# Fitting a minibinder to a RelE/ParE family toxin

How can a small protein cover a greasy patch bordered by charges and an exposed strand edge? Burying hydrocarbon is generally favorable, but polar groups stripped of water need new partners. That is the problem posed by this target, a RelE/ParE family toxin from a type II toxin-antitoxin system of Bacteroidota.

Target sequence: MEQADRYFNLILDEIEYLAEYPEHGEDYSQIKKEYFRSRIKSHFIFYKINSKIEGIEVIRILHQRMDLESRIYD

Starting binder, 84 residues: DKELEELAKKFNEIVKEILGKEPESNYEFTFEPEMKEEIEELLKSEEFRKIALKYGRKAIIYAMLALFEKIGDHVTVSVSPKKQ

Backbone model:
């Protein structure tokens, strides 16, 4: 059983979950307008809600050890 | 503009071809093709092909990570439920 395969499954499952329940992620708009984030293991998934498609727009997937604020503000 | 939309359609078709012997998801993933050359290079790369064969649908995550690393400020991936 490979760790990368399990990790990709977890990220994929979370993205699909957020597409169905977009408000379950953390509201991140105080740092970046209209952004939400969700933590999965050692990564953050950053996304916006897009009600026109009844889903989300995934913007970034960042490892939590990174300088998230310098990468998000640009 | 029209070229970017056509590239996105080709990207999605190639991803489906590599992954799509068995459709596994009720969700549609669409890559924005703002940087079409990087997307074409990824899809043609032997590295992506090996990932797609090994991980199947999960290769979408590898593609997202790779594209975000190269052009993160100019690309998003839309995810929505498929309508049947």
């Amino acid at each position: 059983m490979e760790q990368a395969d399990r990790y990709f499954n977890l990220i994929l499952d979370e993205i699909e979950y957020l597409a169905e329940y977009p408000e379950h992620g953390e509201d991140y708009s105080q740092i970046k307008k209209e952004y939400f984030r969700s933590r999965i293991k050692s990564h953050f998934i950053f996304y916006k809600i897009n009600s026109k498609i009844e889903g989300i727009e995934v913007i970034r997937i960042l490892h939590q050890r990174m300088d998230l604020e310098s990468r998000i503000y640009d | 503009d029209k070229e970017l939309e056509e590239l996105a359609k080709k990207f999605n078709e190639i991803v489906k071809e590599i992954l799509g012997k068995e459709p596994e998801s009720n969700y549609e993933f669409t890559f924005e093709p703002e940087m079409k050359e990087e997307i074409e290079e990824l899809l043609k790369s032997e590295e992506f092909r090996k990932i797609a064969l090994k991980y199947g649908r999960k290769a979408i995550i590898y593609a997202m990570l790779a594209l975000f690393e190269k052009i993160g400020d100019h690309v998003t991936v839309s995810v929505s439920p498929k309508k049947q």

A target helix presents Phe8, Ile11, Leu12 and Ile15, flanked by acidic Asp5, Asp13, Glu16 and Glu20. The binder lays its fourth helix against this surface and pairs its second strand with the backbone of target Ile56 and Val58. All structures and outcomes here are computed, not measured. Each candidate modifies the running best, initially the starting binder.

## 1. K54R, K58R, T76N

Binder Lys58 forms a salt bridge with target Asp5 and rests against Phe8 and Asn9. Binder Thr76 grazes target Val58 and Ile59, while binder Lys54 has no lasting partner. What do these three conservative swaps do?

Result: They are predicted to impair binding. No reliable bound arrangement emerges, so contacts cannot identify the cause.

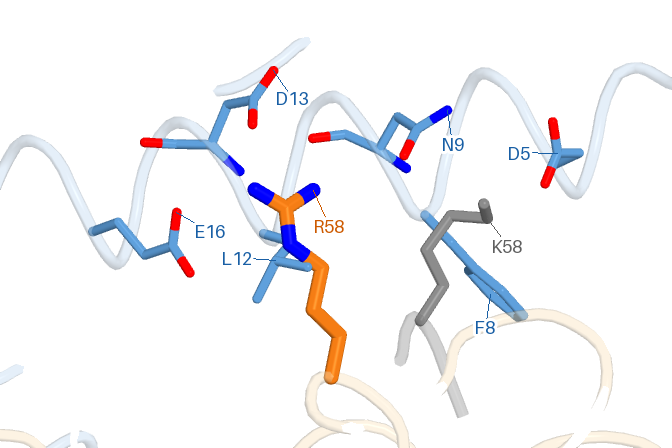
K58R overlaid on the earlier pose near target Asp5, Phe8 and Asn9, with the old side chain gray, the new one orange and target residues blue. In every panel, a dashed line is a polar contact in that particular model; some don't hold up in repeat predictions, and the text doesn't count them.

## 2. K58E, F68L, V79L, S80D

Binder Lys58 pairs with target Asp5, and binder Phe68 covers target Val58 through Ile61. The binder's Val79 and Ser80 meet target Ile15, Ala19, Ile56 and Ile53. What follows from changing all four?

Result: The set is computed to be unfavorable. The binder docks differently, with its Glu58 beside target Asp5, its Leu68 touching only target Ile61, and its positions 79 and 80 disengaged. Charge repulsion and lost packing may both contribute.

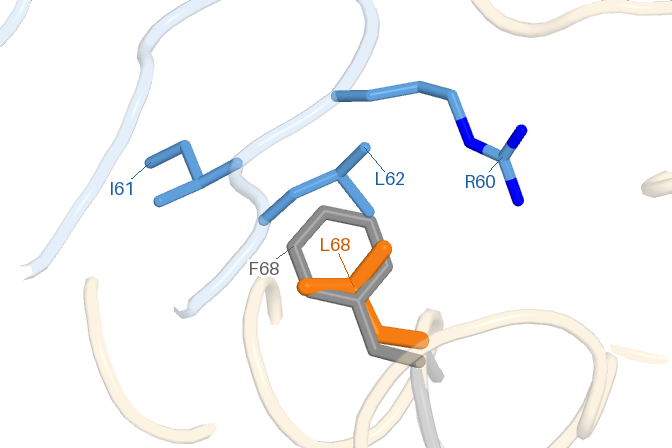
F68L near target Arg60, Ile61 and Leu62, with the old binder overlaid on the new pose.

## 3. F68H

Binder Phe68 lies across target Val58, Ile59, Arg60 and Ile61. How does a polar ring compare?

Result: Predicted binding is about the same, and Phe68 stays. His68 leans on target Ile59 and Arg60 and hydrogen-bonds to the backbone of Ile59 and Ile61, perhaps offsetting reduced hydrophobic contact.

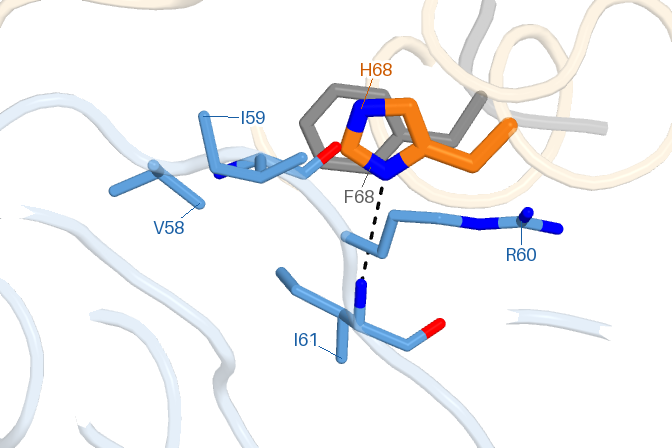
F68H beside target Val58, Ile59, Arg60 and Ile61.

## 4. I61H, K83I

Binder Ile61, in the fourth helix, nestles against target Phe8, Ile11 and Leu12. The binder's loop residue Lys83 makes no consistent contact. How does this pair of swaps fare?

Result: It is expected to hurt. The complex cannot be placed with confidence. Burying polar histidine among hydrophobic groups is a plausible cost, though neither swap is tested alone.

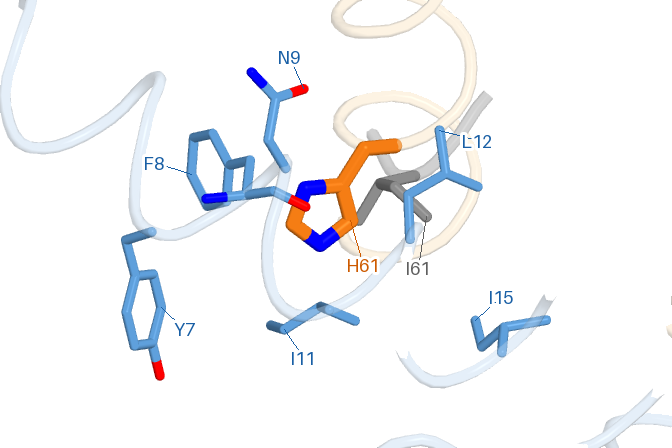
I61H among target Phe8, Ile11, Leu12 and Ile15.

## 5. I61A

What if binder Ile61, facing target Phe8, Ile11 and Leu12, has its side chain cut to a methyl group?

Result: The swap is predicted to improve binding and enters the running best. Ala61 still reaches target Phe8 and Leu12, while binder Tyr27 shifts from target Ala19 and Glu20 to touch Leu12 and hydrogen-bond with Glu16. A smaller residue may let the helices settle together more comfortably.

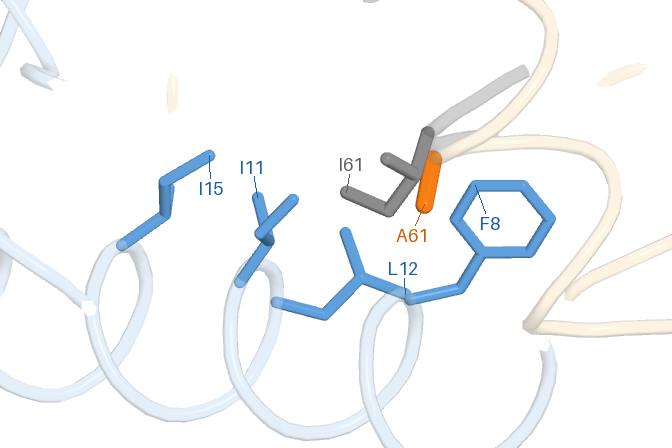
I61A facing target Phe8, Ile11, Leu12 and Ile15.

## 6. E69T

Binder Glu69 sits in the fourth helix without a regular target partner. Does its identity matter?

Result: Threonine here is computed to be unfavorable. It also lacks a partner, so contacts offer no explanation. Its branched side chain may suit the helix less well.

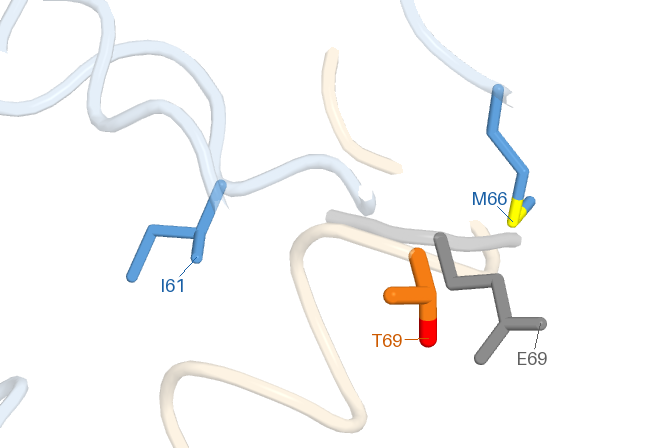
E69T with target Ile61 and Met66.

## 7. P81R

Binder Pro81, on the second strand, touches target Ala19. What does a long, positive side chain do here?

Result: Little change in binding is expected, and proline remains. Arg81 forms a salt bridge with target Glu20, but the bridge from binder Lys83 to target Glu54 disappears, as does binder Val79's contact with target Ala19. These changes may cancel.

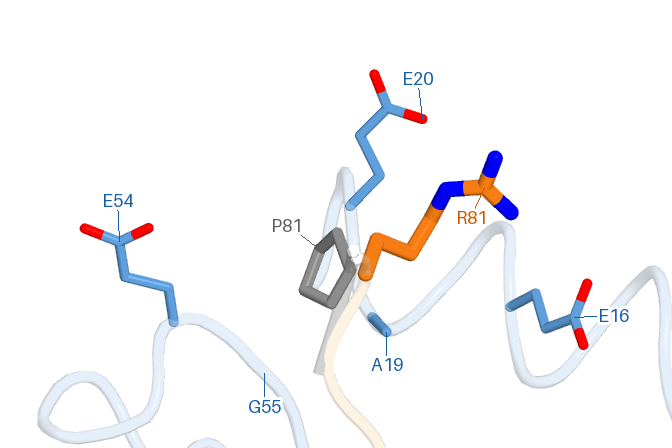
P81R near target Ala19, Glu20 and Glu54.

## 8. F68W

Binder Phe68 spans target Val58 through Ile61. What happens with a larger aromatic group?

Result: Tryptophan is predicted to impair binding severely. It touches the same residues and adds a hydrogen bond to target Ile59's backbone, yet binder Lys58 leaves target Phe8 and binder Lys83 loses its salt bridge. The bulk may disturb the fit elsewhere.

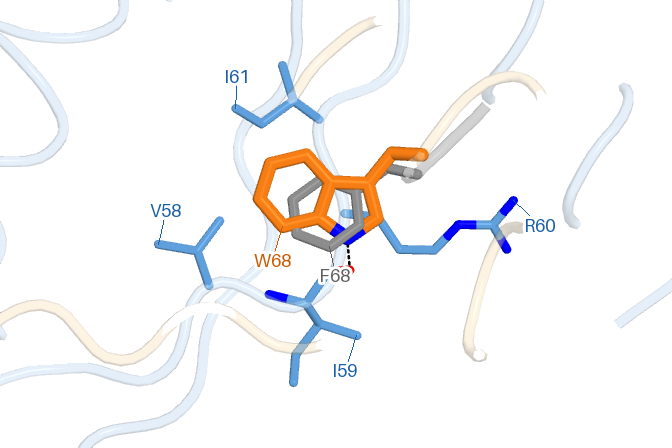
F68W against target Val58, Ile59, Arg60 and Ile61.

## 9. T76W, V77Y, S80V, P81V

Along the binder's second strand, Thr76, Ser80 and Pro81 touch target Glu57, Ile53 and Ala19, respectively. Binder Val77 shares a backbone hydrogen bond with target Val58. How does a bulkier strand fare?

Result: This candidate is expected to hurt greatly. It yields no dependable docking arrangement. The large rings might obstruct strand pairing, but no single swap can be blamed.

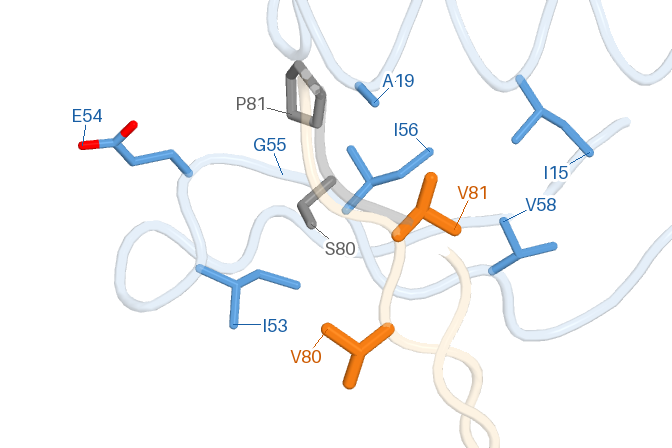
P81V and S80V overlaid on the earlier pose near target Ala19, Ile53 and Ile56.

## 10. K58H, F68E, G72D

Binder Lys58 meets target Asp5 and Phe8, binder Phe68 covers the target strand, and the binder's loop residue Gly72 brushes target Ile59 and Arg60. What comes of redistributing charge here?

Result: The combination is computed to be unfavorable. Asp72 gains a salt bridge to target Arg60, His58 hydrogen-bonds to target Asn9, and Glu68 touches target Ile61 and Leu62. These probably fail to repay the lost aromatic packing and the lost bridge to target Asp5.

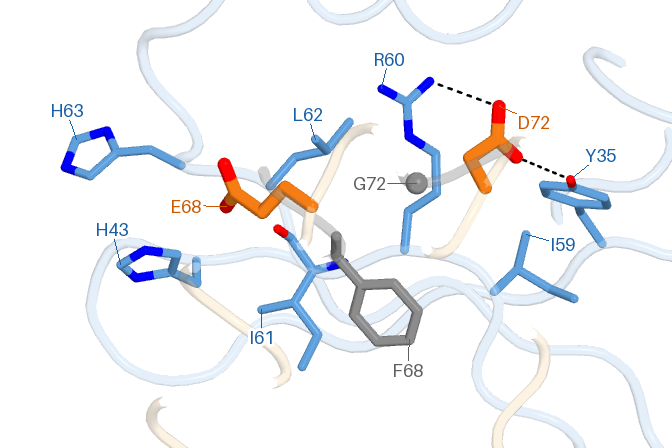
F68E and G72D near target Ile59, Arg60, Ile61 and Leu62.

## 11. R57N, V77I

Binder Arg57, in the fourth helix, bridges to target Asp13 and Glu16, hydrogen-bonds to Asn9 and lies against Leu12. Binder Val77 pairs with target Val58. What do these replacements do?

Result: They are predicted to impair binding sharply. Ile77 preserves the backbone bond, but Asn57 holds none of arginine's contacts. Losing reach and positive charge is the likelier cause, although it is not isolated.

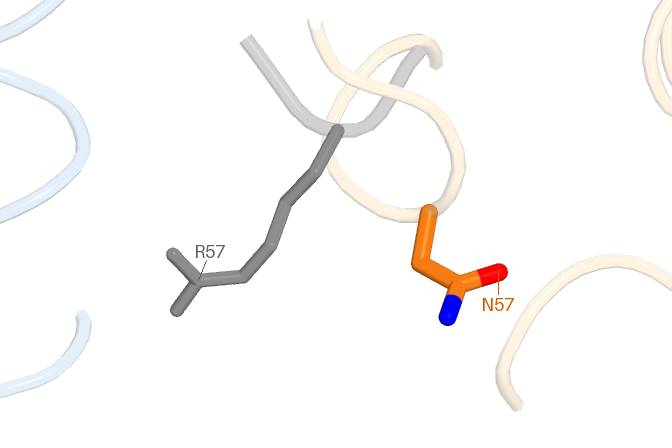
R57N with the old binder overlaid on the new pose and no target residue near enough to draw.

## 12. S25F, D73S

Binder Ser25, on the first strand, touches target Glu16. The binder's loop residue Asp73 forms a salt bridge with target Arg60. What is the net effect of adding a ring and removing a charge?

Result: The pair is computed to be favorable and is carried forward. Phe25 spreads over target Glu16, Ala19 and Glu20, while binder positions 73 and 83 lose their salt bridges. The broader packing plausibly outweighs those losses, since even glutamate offers a hydrocarbon stem.

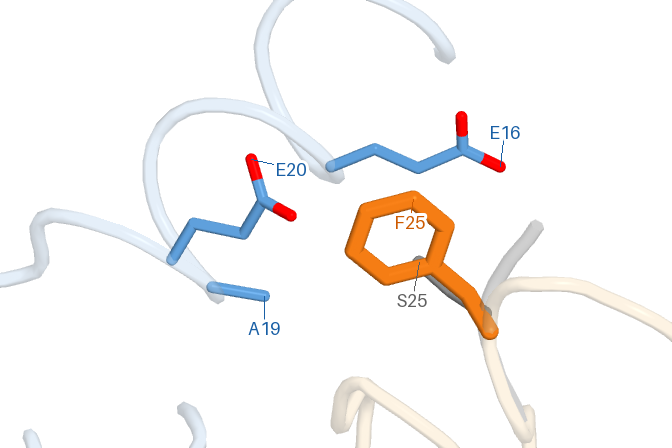
S25F beside target Glu16, Ala19 and Glu20.

## 13. E13K, K54R, I71A

Binder Glu13, Lys54 and Ile71 occupy different helices, and none consistently touches the target. What does swapping them do?

Result: Together they are expected to help, giving a new running best. The replacements make no lasting contacts either, leaving the gain unexplained. A more positive binder might better complement the acidic site.

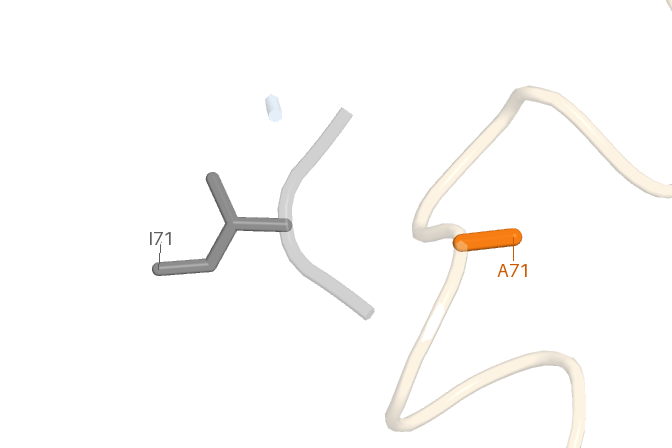
I71A with the old binder overlaid on the new pose and no target residue within drawing range.

## 14. S80V

Binder Ser80 rests against target Ile53. How does a hydrophobic side chain compare?

Result: The computed effect is roughly neutral, so the running best stands. Val80 touches the same isoleucine, suggesting that either small residue is tolerated.

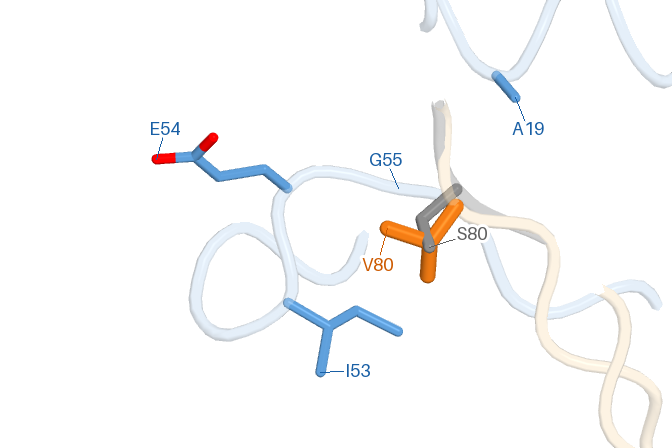
S80V near target Ile53, Glu54 and Gly55.

## 15. M35A, Y55D, K58A, S80V

Binder Met35 lacks a target partner, and the binder's loop residue Tyr55 skims target Met1 and Asp5. Binder Lys58 bridges to target Asp5 and touches Phe8 and Asn9, while binder Ser80 meets target Ile53. How do these swaps add up?

Result: They are predicted to improve binding, and all are kept. Ala58 touches target Asp5 and Phe8, and Asp55 hydrogen-bonds to target Asn9 despite the nearby negative charge of Asp5. Contacts at binder positions 35 and 80 are unchanged. Binder Arg54 now supplies the salt bridge to target Asp5, so smaller neighbors may have opened a path for it.

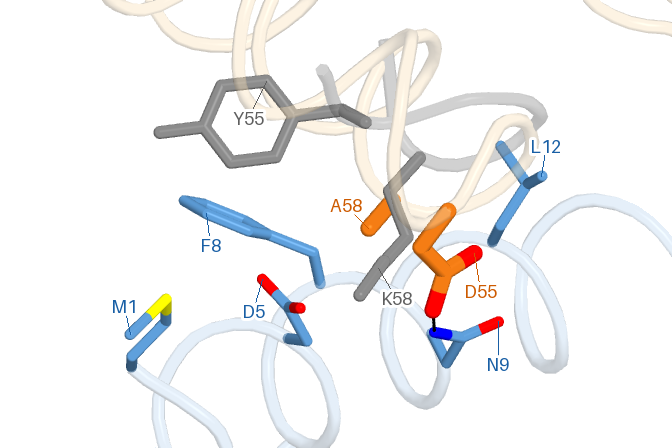
K58A and Y55D near target Met1, Asp5, Phe8 and Asn9.

## 16. Y27E, R57K, A61V

Binder Tyr27 contacts target Leu12 and Glu16, and binder Arg57 engages both of those plus Asn9 and Asp13. Binder Ala61 meets target Phe8 and Leu12. What happens when all three change?

Result: Predicted binding holds about level, and the swaps are not adopted. Glu27 sits near the like charge of target Glu16, Lys57 retains only target Leu12, and Val61 adds target Ile11. Extra packing might offset the polar losses, but the contacts do not settle this.

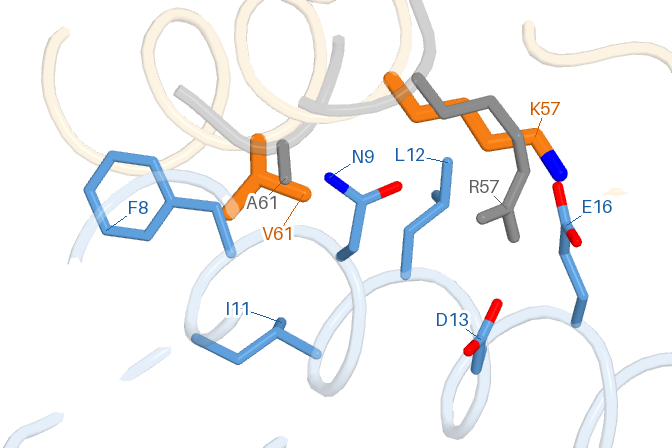
R57K and A61V with target Phe8, Ile11, Leu12, Asp13 and Glu16.

## 17. R54S, R57F, L65K, P81L

Binder Arg54 and Arg57 pair with the target helix's acids. Binder Leu65 sits against target Phe8, Ile11 and Ile61, and binder Pro81 against target Ala19 and Glu20. What does this rearrangement of charge and hydrocarbon do?

Result: It is computed to be strongly unfavorable. Ser54 disengages, and Phe57 touches target Asn9, Leu12 and Asp13 without salt bridges. Lys65 keeps only target Phe8, and Leu81 only target Glu20. Lost ion pairs and a charge in the greasy patch probably share responsibility.

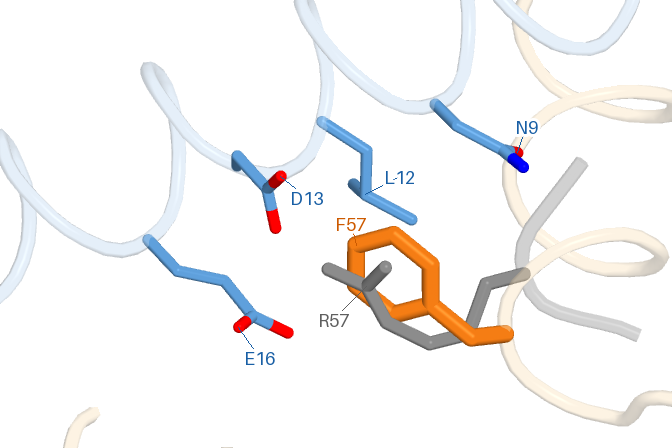
R57F beside target Asn9, Leu12, Asp13 and Glu16.

## 18. Y62M

Binder Tyr62, in the fourth helix, leans on target Phe8. How does a flexible chain compare with the ring?

Result: No appreciable change in binding is predicted, and tyrosine stays. Met62 also touches target Phe8, suggesting that this contact does not require an aromatic partner.

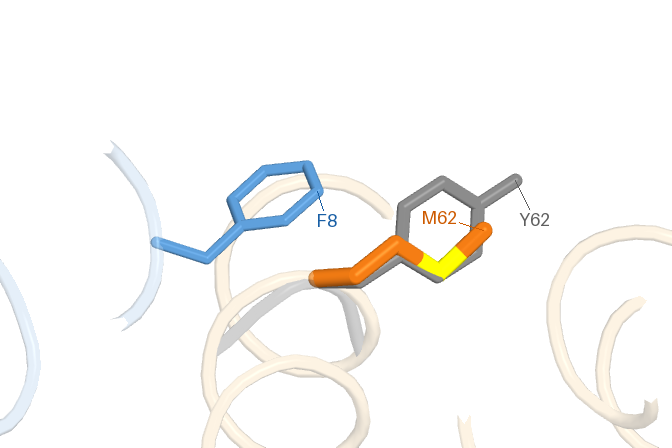
Y62M next to target Phe8.

## What this target wants

Candidate 15 is the overall best, with predicted binding far better than at the start. It carries E13K, S25F, M35A, K54R, Y55D, K58A, I61A, I71A, D73S and S80V.

Final sequence: DKELEELAKKFNKIVKEILGKEPEFNYEFTFEPEAKEEIEELLKSEEFRKIALRDGRAAIAYAMLALFEKAGSHVTVSVVPKKQ

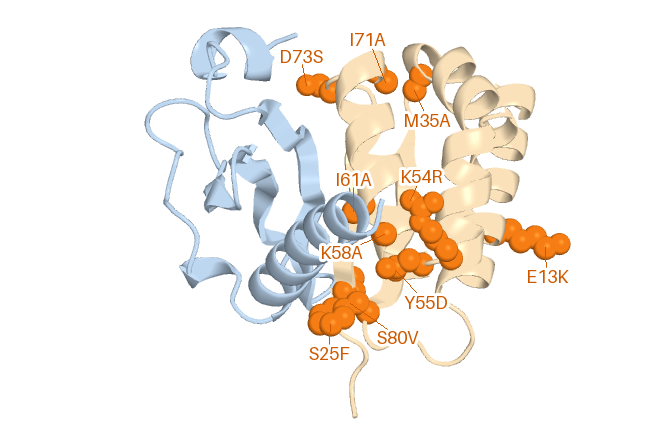
The whole final complex, with the target pale blue, the binder pale orange and side chains that differ from the start as orange spheres.

The predictions favor a compact hydrophobic center, with small Ala61 and nonpolar Met64 and Leu65 on the binder covering target Phe8, Ile11, Leu12 and Ile15. Binder position 68 suits a single ring, phenylalanine or histidine, while binder Val77 and Val79 maintain backbone pairing with the target strand. Binder positions 62, 80 and 81 allow some variety.

Along the acidic rim, the favored design uses binder Arg54 and Arg57 for salt bridges, Ala58 for a close fit and Phe25 for broad packing, although this evidence comes from combined swaps. Lysine at 57 is tolerated in one combination.

The predictions argue against tryptophan at binder position 68 and threonine at 69. Less directly, they discourage polar groups in the hydrophobic center, uncharged residues at 57 and bulky rings on the pairing strand. They reward the fit of the whole interface more than any one added hydrogen bond or salt bridge.